Designing a nanobody against the DRBM domain of Rhodobacter capsulatus ribonuclease 3

Target sequence: DPKTALQEWAQARGLPPPRYETLGRDGPDHAPQFRIAVVLASGETEEAQAGSKRNAEQAAAKALLERLER

Starting nanobody, numbered sequentially like the target: QVQLQESGGGLVQPGGSLRLSCIASGRIDDNYLVGWFRQVPGKERTFVSGIFWDDGETYYVNSVKGRFTISRDRAKNTVYLQMNSLKPEDTAVYYCAALDKKSLKRYWGQGTQVTVSS

The two are predicted to dock like this:
């Protein structure tokens, strides 16, 4: 689970838990797209878009973790 | 949009103290994460300390924990970094930074030099 993995990454470095922010909602009401950002206290961020907030949060966390682990 | 102005840098002996200030000239609201980064020539800027504007939760990189204290004055749109027990490895240009968590826009100050030397 990418959200859990990112939280563990942050905890290992003494950061508070990641914060998730809704940036916007696009698309028609029956097929919405949510844009979500994940933000670490160190200032690292990523965003993602998905059909639900939960899926967008997971996608954002995965993208950030992949960038951080390179 | 936010403009940031740092002050308080200077030359100090090892073991000494400095207090950096960063005044924001634009609106800072509860969506902001504000903090300090530092940069040694030839290296990337690195995170030092941050504070969430809404609840005041703080974080410090391990190398400064216990020596540096970040704080904010919401009424003055100002963030401070109290730097105690300074070491030569703290020598760097210190930058104030603000991140709007809702738009992901980032703002940087011009930087203030801190030099710790005998």
């Amino acid at each position: 689970d990418p959200k859990t993995a990112l939280q563990e990454w942050a905890q290992a470095r003494g950061l508070p838990p990641p914060r998730y922010e809704t940036l916007g909602r696009d698309g028609p009401d029956h097929a919405p797209q949510f844009r979500i950002a994940v933000v670490l206290a160190s200032g690292e961020t990523e965003e993602a878009q998905a059909g639900s907030k939960r899926n967008a949060e997971q996608a954002a966390a995965k993208a950030l973790l992949e960038r951080l682990e390179r | 949009q936010v403009q940031l102005q740092e002050s308080g840098g200077g030359l100090v002996q090892p073991g000494g103290s400095l207090r950096l200030s960063c005044i924001a000239s634009g609106r800072i609201d509860d969506n902001y994460l504000v903090g300090w980064f530092r940069q040694v020539p030839g290296k990337e800027r690195t995170f030092v300390s941050g504070i969430f504007w809404d609840d005041g939760e703080t974080y410090y990189v391990n190398s400064v924990k216990g020596r540096f204290t970040i704080s904010r004055d919401r009424a003055k749109n100002t963030v401070y970094l109290q730097m105690n027990s300074l070491k030569p490895e703290d020598t760097a240009v210190y930058y104030c930074a603000a991140l709007d968590k809702k738009s992901l826009k980032r703002y940087w100050g011009q930087g203030t030099q801190v030099t710790v030397s005998s």

All structures and binding changes here are computed predictions, not measurements.

1. Q: The binder's CDR3 receives S103R and L104G. S103 has no steady target contact, while L104 rests against target A37, T45 and E47. Is this variant predicted to bind worse than the starting design, our current lead? A: Yes, it is worse. It has no reliable modelled pose, so its contacts are unknown. Glycine removes the leucine's packing surface and loosens the loop, a plausible cost, though the arginine may also contribute.

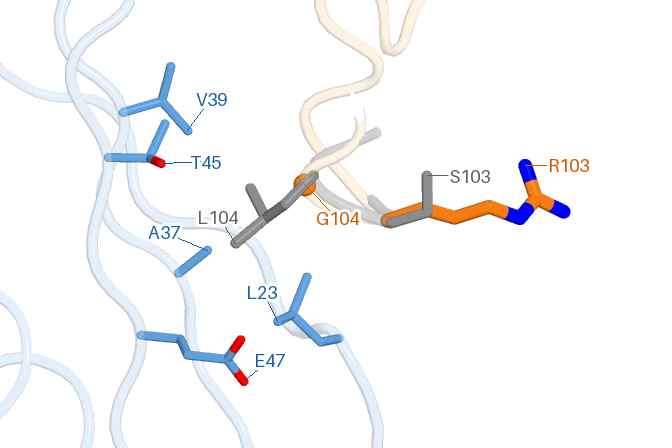
L104G and S103R near target A37, T45 and E47, overlaid on the earlier pose, with old side chains gray, new ones orange and target residues blue. Dashes in these pictures mark polar contacts in a single prediction; some don't hold up in repeat predictions, and the text doesn't count them.

2. Q: F52W and D55W alter CDR2, where F52 lies against target R19 and A41 and D55 forms a salt bridge with R19. Is the variant expected to bind less or more avidly than the current lead? A: About equally avidly. W52 adds target V39, but W55 finds no steady partner. Binder Y59 loses its hydrogen bond to target R13, and binder K101 leaves V39. Gains and losses may cancel, and neither replacement is kept.

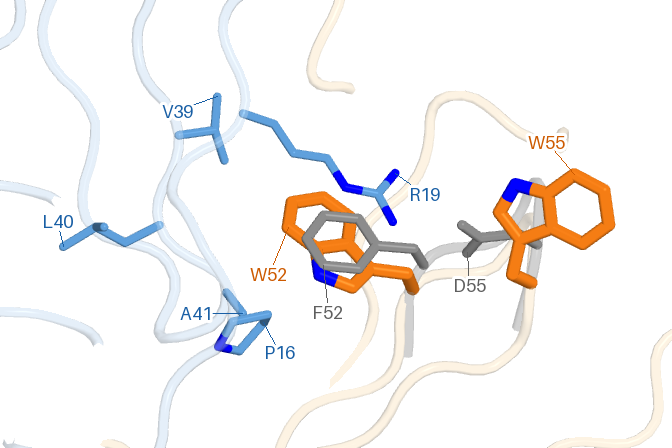
F52W and D55W with target R19, V39 and A41.

3. Q: F52I replaces the binder's ring beside target R19 and A41, and R106L replaces an arginine hydrogen-bonded to the backbone of target G43. Is complex formation predicted to be favoured or disfavoured? A: Disfavoured. The model cannot place this variant with confidence. Isoleucine lacks a flat aromatic face and leucine's side chain cannot hydrogen-bond, so either replacement could be responsible.

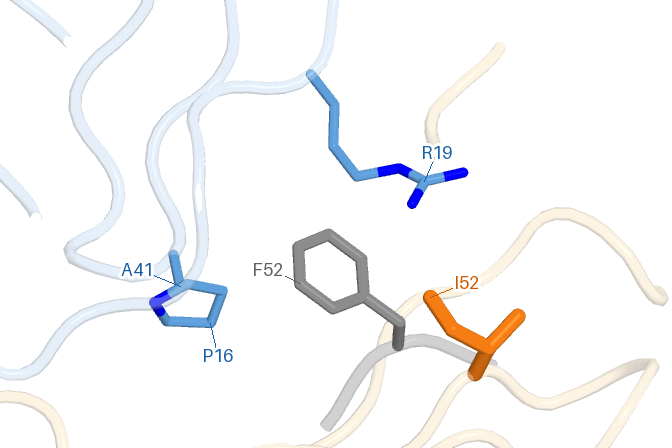
F52I with target P16, R19 and A41.

4. Q: Binder L33, in CDR1, touches target A41, and binder D54 makes a salt bridge with target R19. True or false: L33Q with D54T weakens predicted binding. A: True, it becomes weaker, and the pose is uncertain. Glutamine may be too polar beside the alanine's methyl group, and threonine gives up the charge that complements R19.

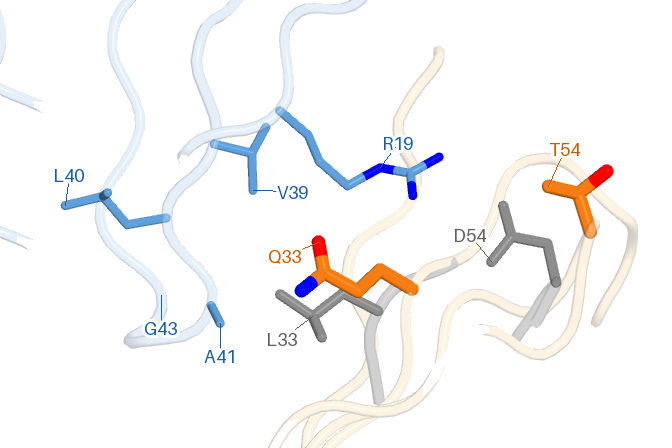
L33Q and D54T with target R19, V39 and A41.

5. Q: L33V and L104I change the binder leucines that meet target A41 and target A37, T45 and E47, respectively. Is this variant predicted to bind worse than the current lead? A: Yes, it is worse, with no dependable pose. Both new residues are hydrophobic but branch closer to the backbone, which suggests that shape or reach matters at one or both positions.

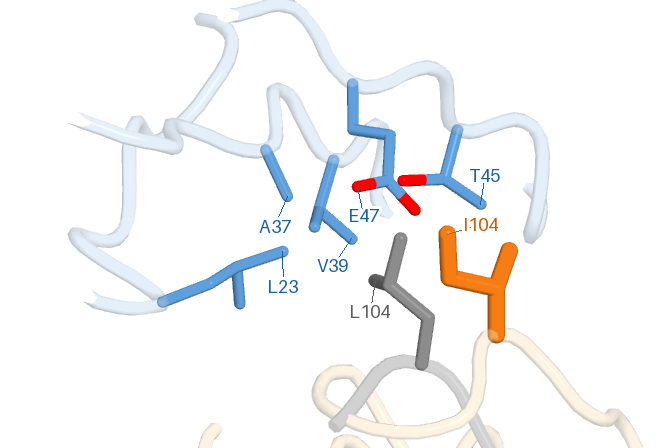
L104I with target A37, T45 and E47.

6. Q: F52A changes the binder residue lying on target R19 and A41, and S103F changes one with no steady contact. Should we expect less or more avid binding than with the current lead? A: Less avid. No trustworthy pose emerges. As in trial 3, losing the ring at 52 accompanies a decline, perhaps by leaving a gap, although the bulky F103 could also interfere.

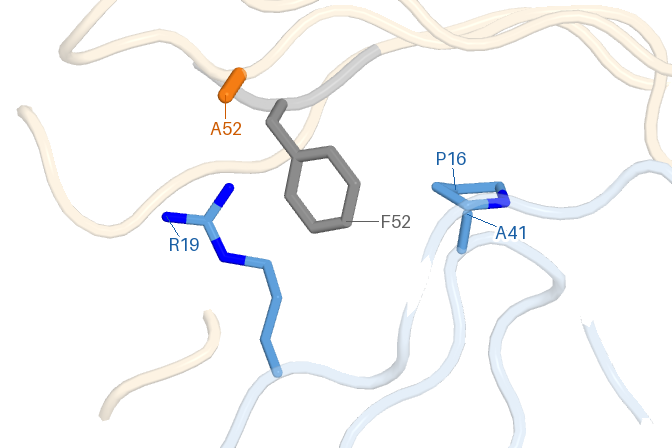
F52A with target P16, R19 and A41.

7. Q: Binder E57 touches target P16 and pairs with R19. Binder Y59 covers target G14, L15, P16 and A41 and hydrogen-bonds to the R13 backbone. Do E57Y and Y59M favour or disfavour the predicted complex? A: They disfavour it. The binder's placement becomes uncertain. Tyrosine cannot keep the salt bridge at 57, nor methionine the hydroxyl at 59, and their effects cannot be separated.

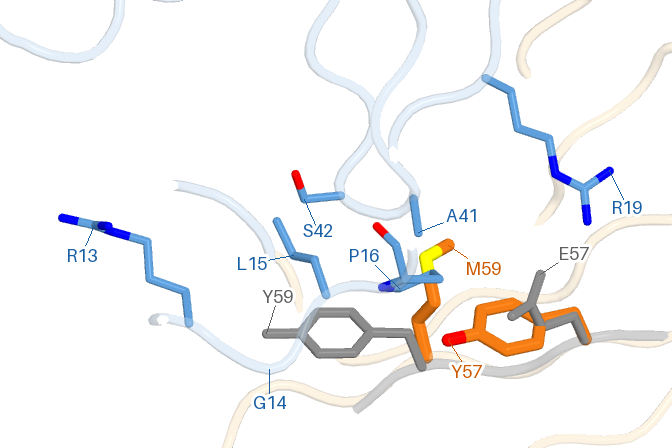
Y59M and E57Y overlaid on the earlier pose, near target R13, P16, R19 and A41.

8. Q: F52W is paired with Y59N. Binder F52 touches target R19 and A41, while Y59 meets target R13 through P16, and A41. True or false: the pair weakens predicted binding. A: False, it becomes much stronger, and this variant is now the current lead. W52 spreads over target R19, V39, L40 and A41, while N59 keeps only P16 and A41. Binder E57 leaves P16, and binder K101 leaves V39. A smaller residue at 59 may let the tryptophan settle more fully. F52W brought no net gain in trial 2, but D55W could have masked a benefit there.

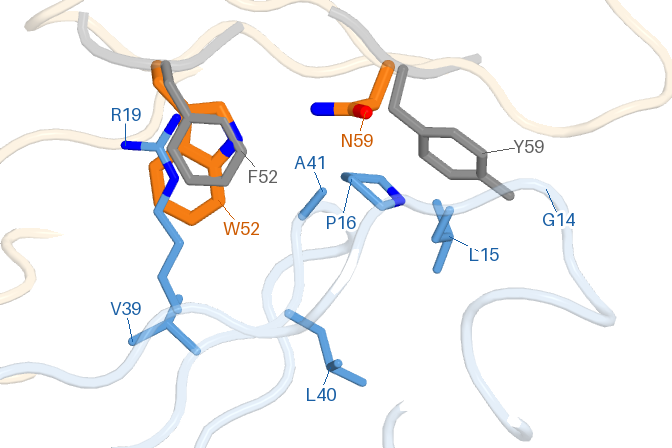
Y59N and F52W with target P16, R19, V39, L40 and A41.

9. Q: N59Q lengthens the binder residue against target P16 and A41. L99I changes a CDR3 residue that only grazes target V39, G43 and T45. Is the variant predicted to bind worse than the current lead? A: Yes, far worse, and its pose is unreliable. The extra methylene may crowd position 59, or isoleucine may reshape CDR3.

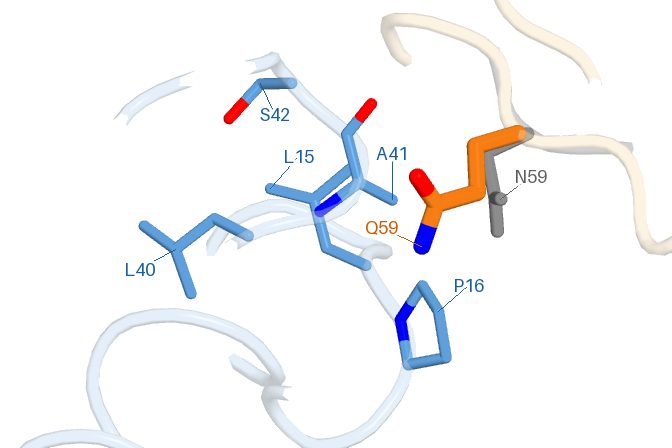
N59Q overlaid on the earlier pose, near target L15, P16 and A41.

10. Q: T58L changes a CDR2 residue with no steady target contact, and N59A shortens its neighbour on target P16 and A41. Is binding expected to be less or more avid than the current lead's? A: More avid, so both replacements are carried forward. A59 retains P16, L58 brushes it, and binder E57 regains it. Binder W52 loses target L40, and binder K101 no longer sits close to the like charge of target R19. A snugger nonpolar fit around the proline may explain the gain, possibly helped by reduced repulsion.

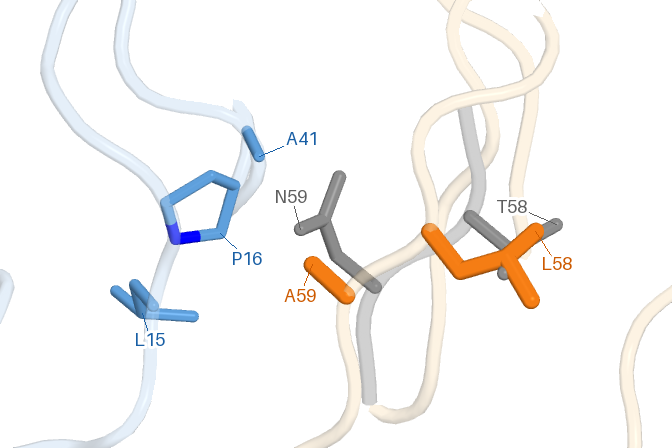
N59A and T58L with target L15, P16 and A41.

11. Q: Binder E57 touches target P16 and forms a salt bridge with R19, while binder K102 forms one with target E21. Is the predicted complex favoured or disfavoured by E57Y with K102W? A: Strongly disfavoured. Y57 hardly reaches R19, W102 lies against target L23, and binder R106 gains packing with target G43. The new packing apparently cannot repay the lost charge pairing. E57Y also features in the decline in trial 7, but again it has a partner.

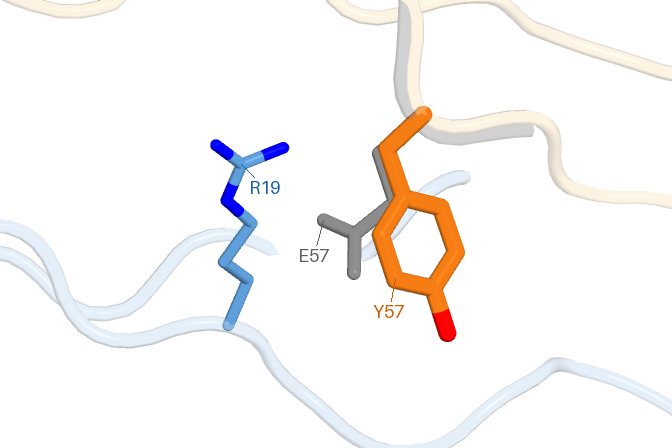
E57Y with target R19, the old binder overlaid on the new pose.

12. Q: Binder W53 has no steady target contact, and binder K101 lies against target E21 and forms a salt bridge with it. True or false: W53L with K101R weakens predicted binding. A: False; it barely shifts, and the current lead stays. L53 also finds no partner. R101 keeps the E21 interactions but approaches the positive target R19. Binder F47 and W52 gain target L15 and L40, respectively, while binder L104 loses target T45. Preserving the charge seems to preserve the overall balance.

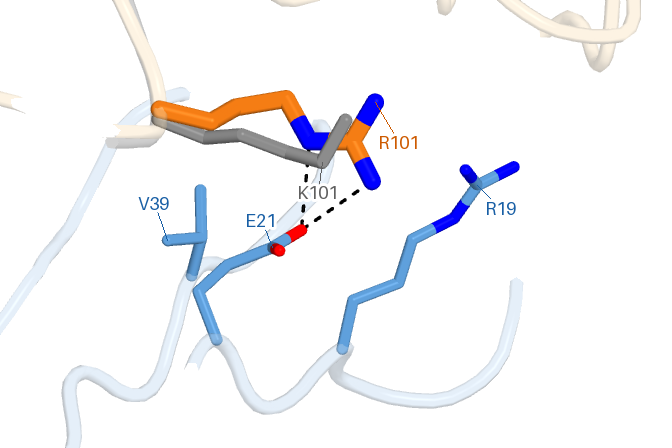
K101R with target R19, E21 and V39.

13. Q: G50S adds a side chain to a CDR2 residue that just brushes target A41, and K101S replaces a lysine salt-bridged to target E21. Is the variant predicted to bind worse than the current lead? A: No, it is better, and both replacements are kept. S50 hydrogen-bonds to the A41 backbone, though binder W52 loses its contact with A41. S101 still touches E21, without a salt bridge. The new hydrogen bond may anchor CDR2, while binder K102 still offers E21 a positive partner. Either serine could be the source of the gain.

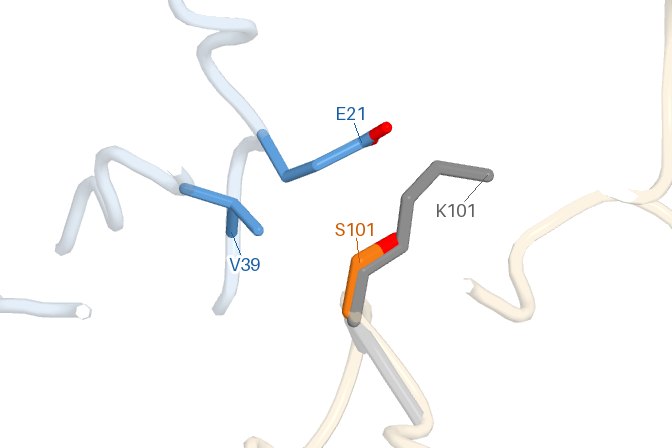
K101S with target E21 and V39.

14. Q: S50G restores glycine where the binder hydrogen-bonds to target A41, and S101W enlarges the residue touching target E21. Is the variant expected to bind less or more avidly than the current lead? A: Far less avidly. G50 has no steady contact, and W101 lies on target R19 and V39 instead of E21. Binder W52, K65 and K102 gain packing with target A41, G14 and E21, respectively, while binder L104 loses a contact it has acquired with target L23. The missing hydrogen bond or the bulk at 101 probably outweighs the added packing.

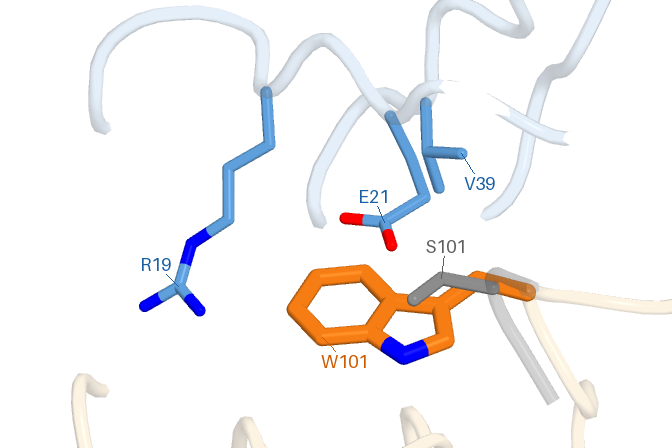
S101W with target R19, E21 and V39.

15. Q: Binder S101 touches target E21, and binder R106 now hydrogen-bonds to target T45 as well as the G43 backbone. Do S101H and R106E favour or disfavour the predicted complex? A: They disfavour it. H101 hydrogen-bonds to E21 and packs against it and target V39, but E106 only skims G43. Glutamate cannot donate hydrogen bonds as arginine does, which may cost more than histidine adds.

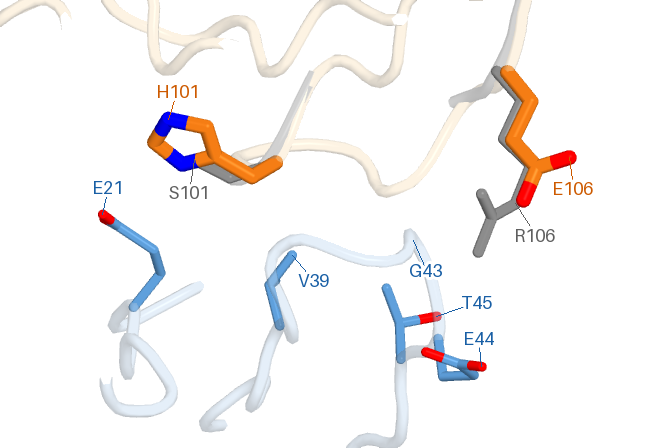
S101H and R106E with target E21, V39, G43 and T45.

16. Q: Binder A59 rests on target P16, and binder R106 hydrogen-bonds to target G43 and T45. True or false: A59I with R106A weakens predicted binding. A: True, it becomes much weaker, so the current lead stands. I59 touches target L15, P16 and A41, but A106 has no steady contact and binder L104 loses target L23. Losing the arginine's hydrogen bonds is a likely cause, and crowding at 59 may add to it.

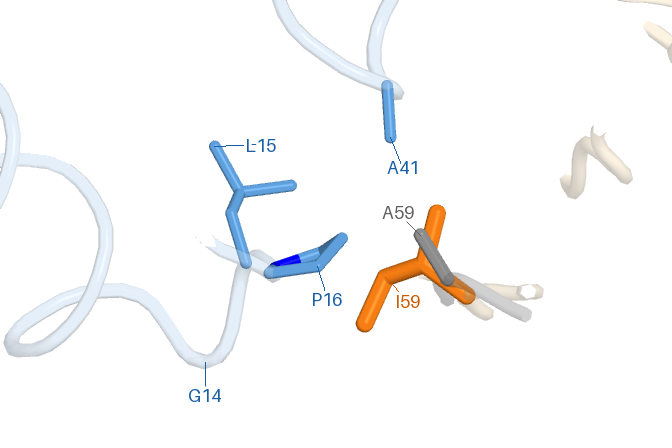
A59I with target L15, P16 and A41.

The best design overall comes from trial 13 and carries G50S, F52W, T58L, Y59A and K101S. Its modelled interface is confident, and it is predicted to bind far better than the start.

Final sequence: QVQLQESGGGLVQPGGSLRLSCIASGRIDDNYLVGWFRQVPGKERTFVSSIWWDDGELAYVNSVKGRFTISRDRAKNTVYLQMNSLKPEDTAVYYCAALDSKSLKRYWGQGTQVTVSS

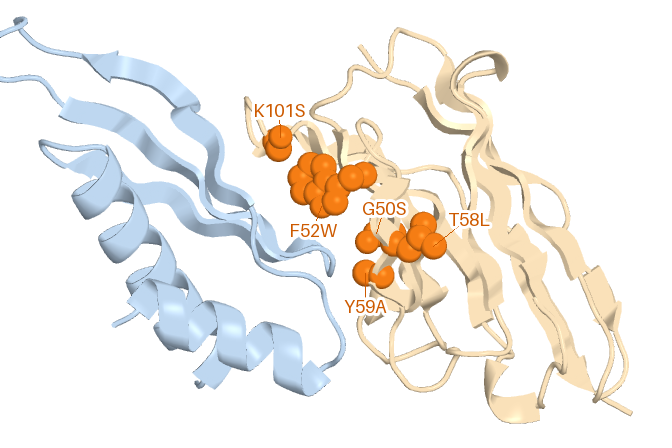
The whole final complex, with the target pale blue, the binder pale orange and side chains that differ from the start as orange spheres.

What does this target want from a binder? Every trial changes a pair of residues, so preferences at single positions are inferences. Around target P16, V39 and A41, the predictions favour a large aromatic residue at binder position 52 combined with a small one, such as alanine, at 59. Serine at 50 supplies a hydrogen bond to the A41 backbone. Binder L33 and framework F47 pack against A41, and framework K65 hydrogen-bonds to the target G14 backbone.

The predictions also favour complementary charges: binder D54, D55 and E57 face target R19, and binder K102 faces target E21. D55 appears replaceable, at least alongside F52W, and serine suffices at 101. Further along CDR3, they favour leucine at 104, against target L23, A37, T45 and E47, and arginine at 106, hydrogen-bonding to target G43 and T45.

The changes to avoid are those that accompany weaker predicted binding: removing the ring at 52, enlarging a small residue at 59, placing tryptophan at 101, neutralising 54, 57 or 102, and replacing L33, L104 or R106. On this target, added packing alone is a poor guide to predicted improvement.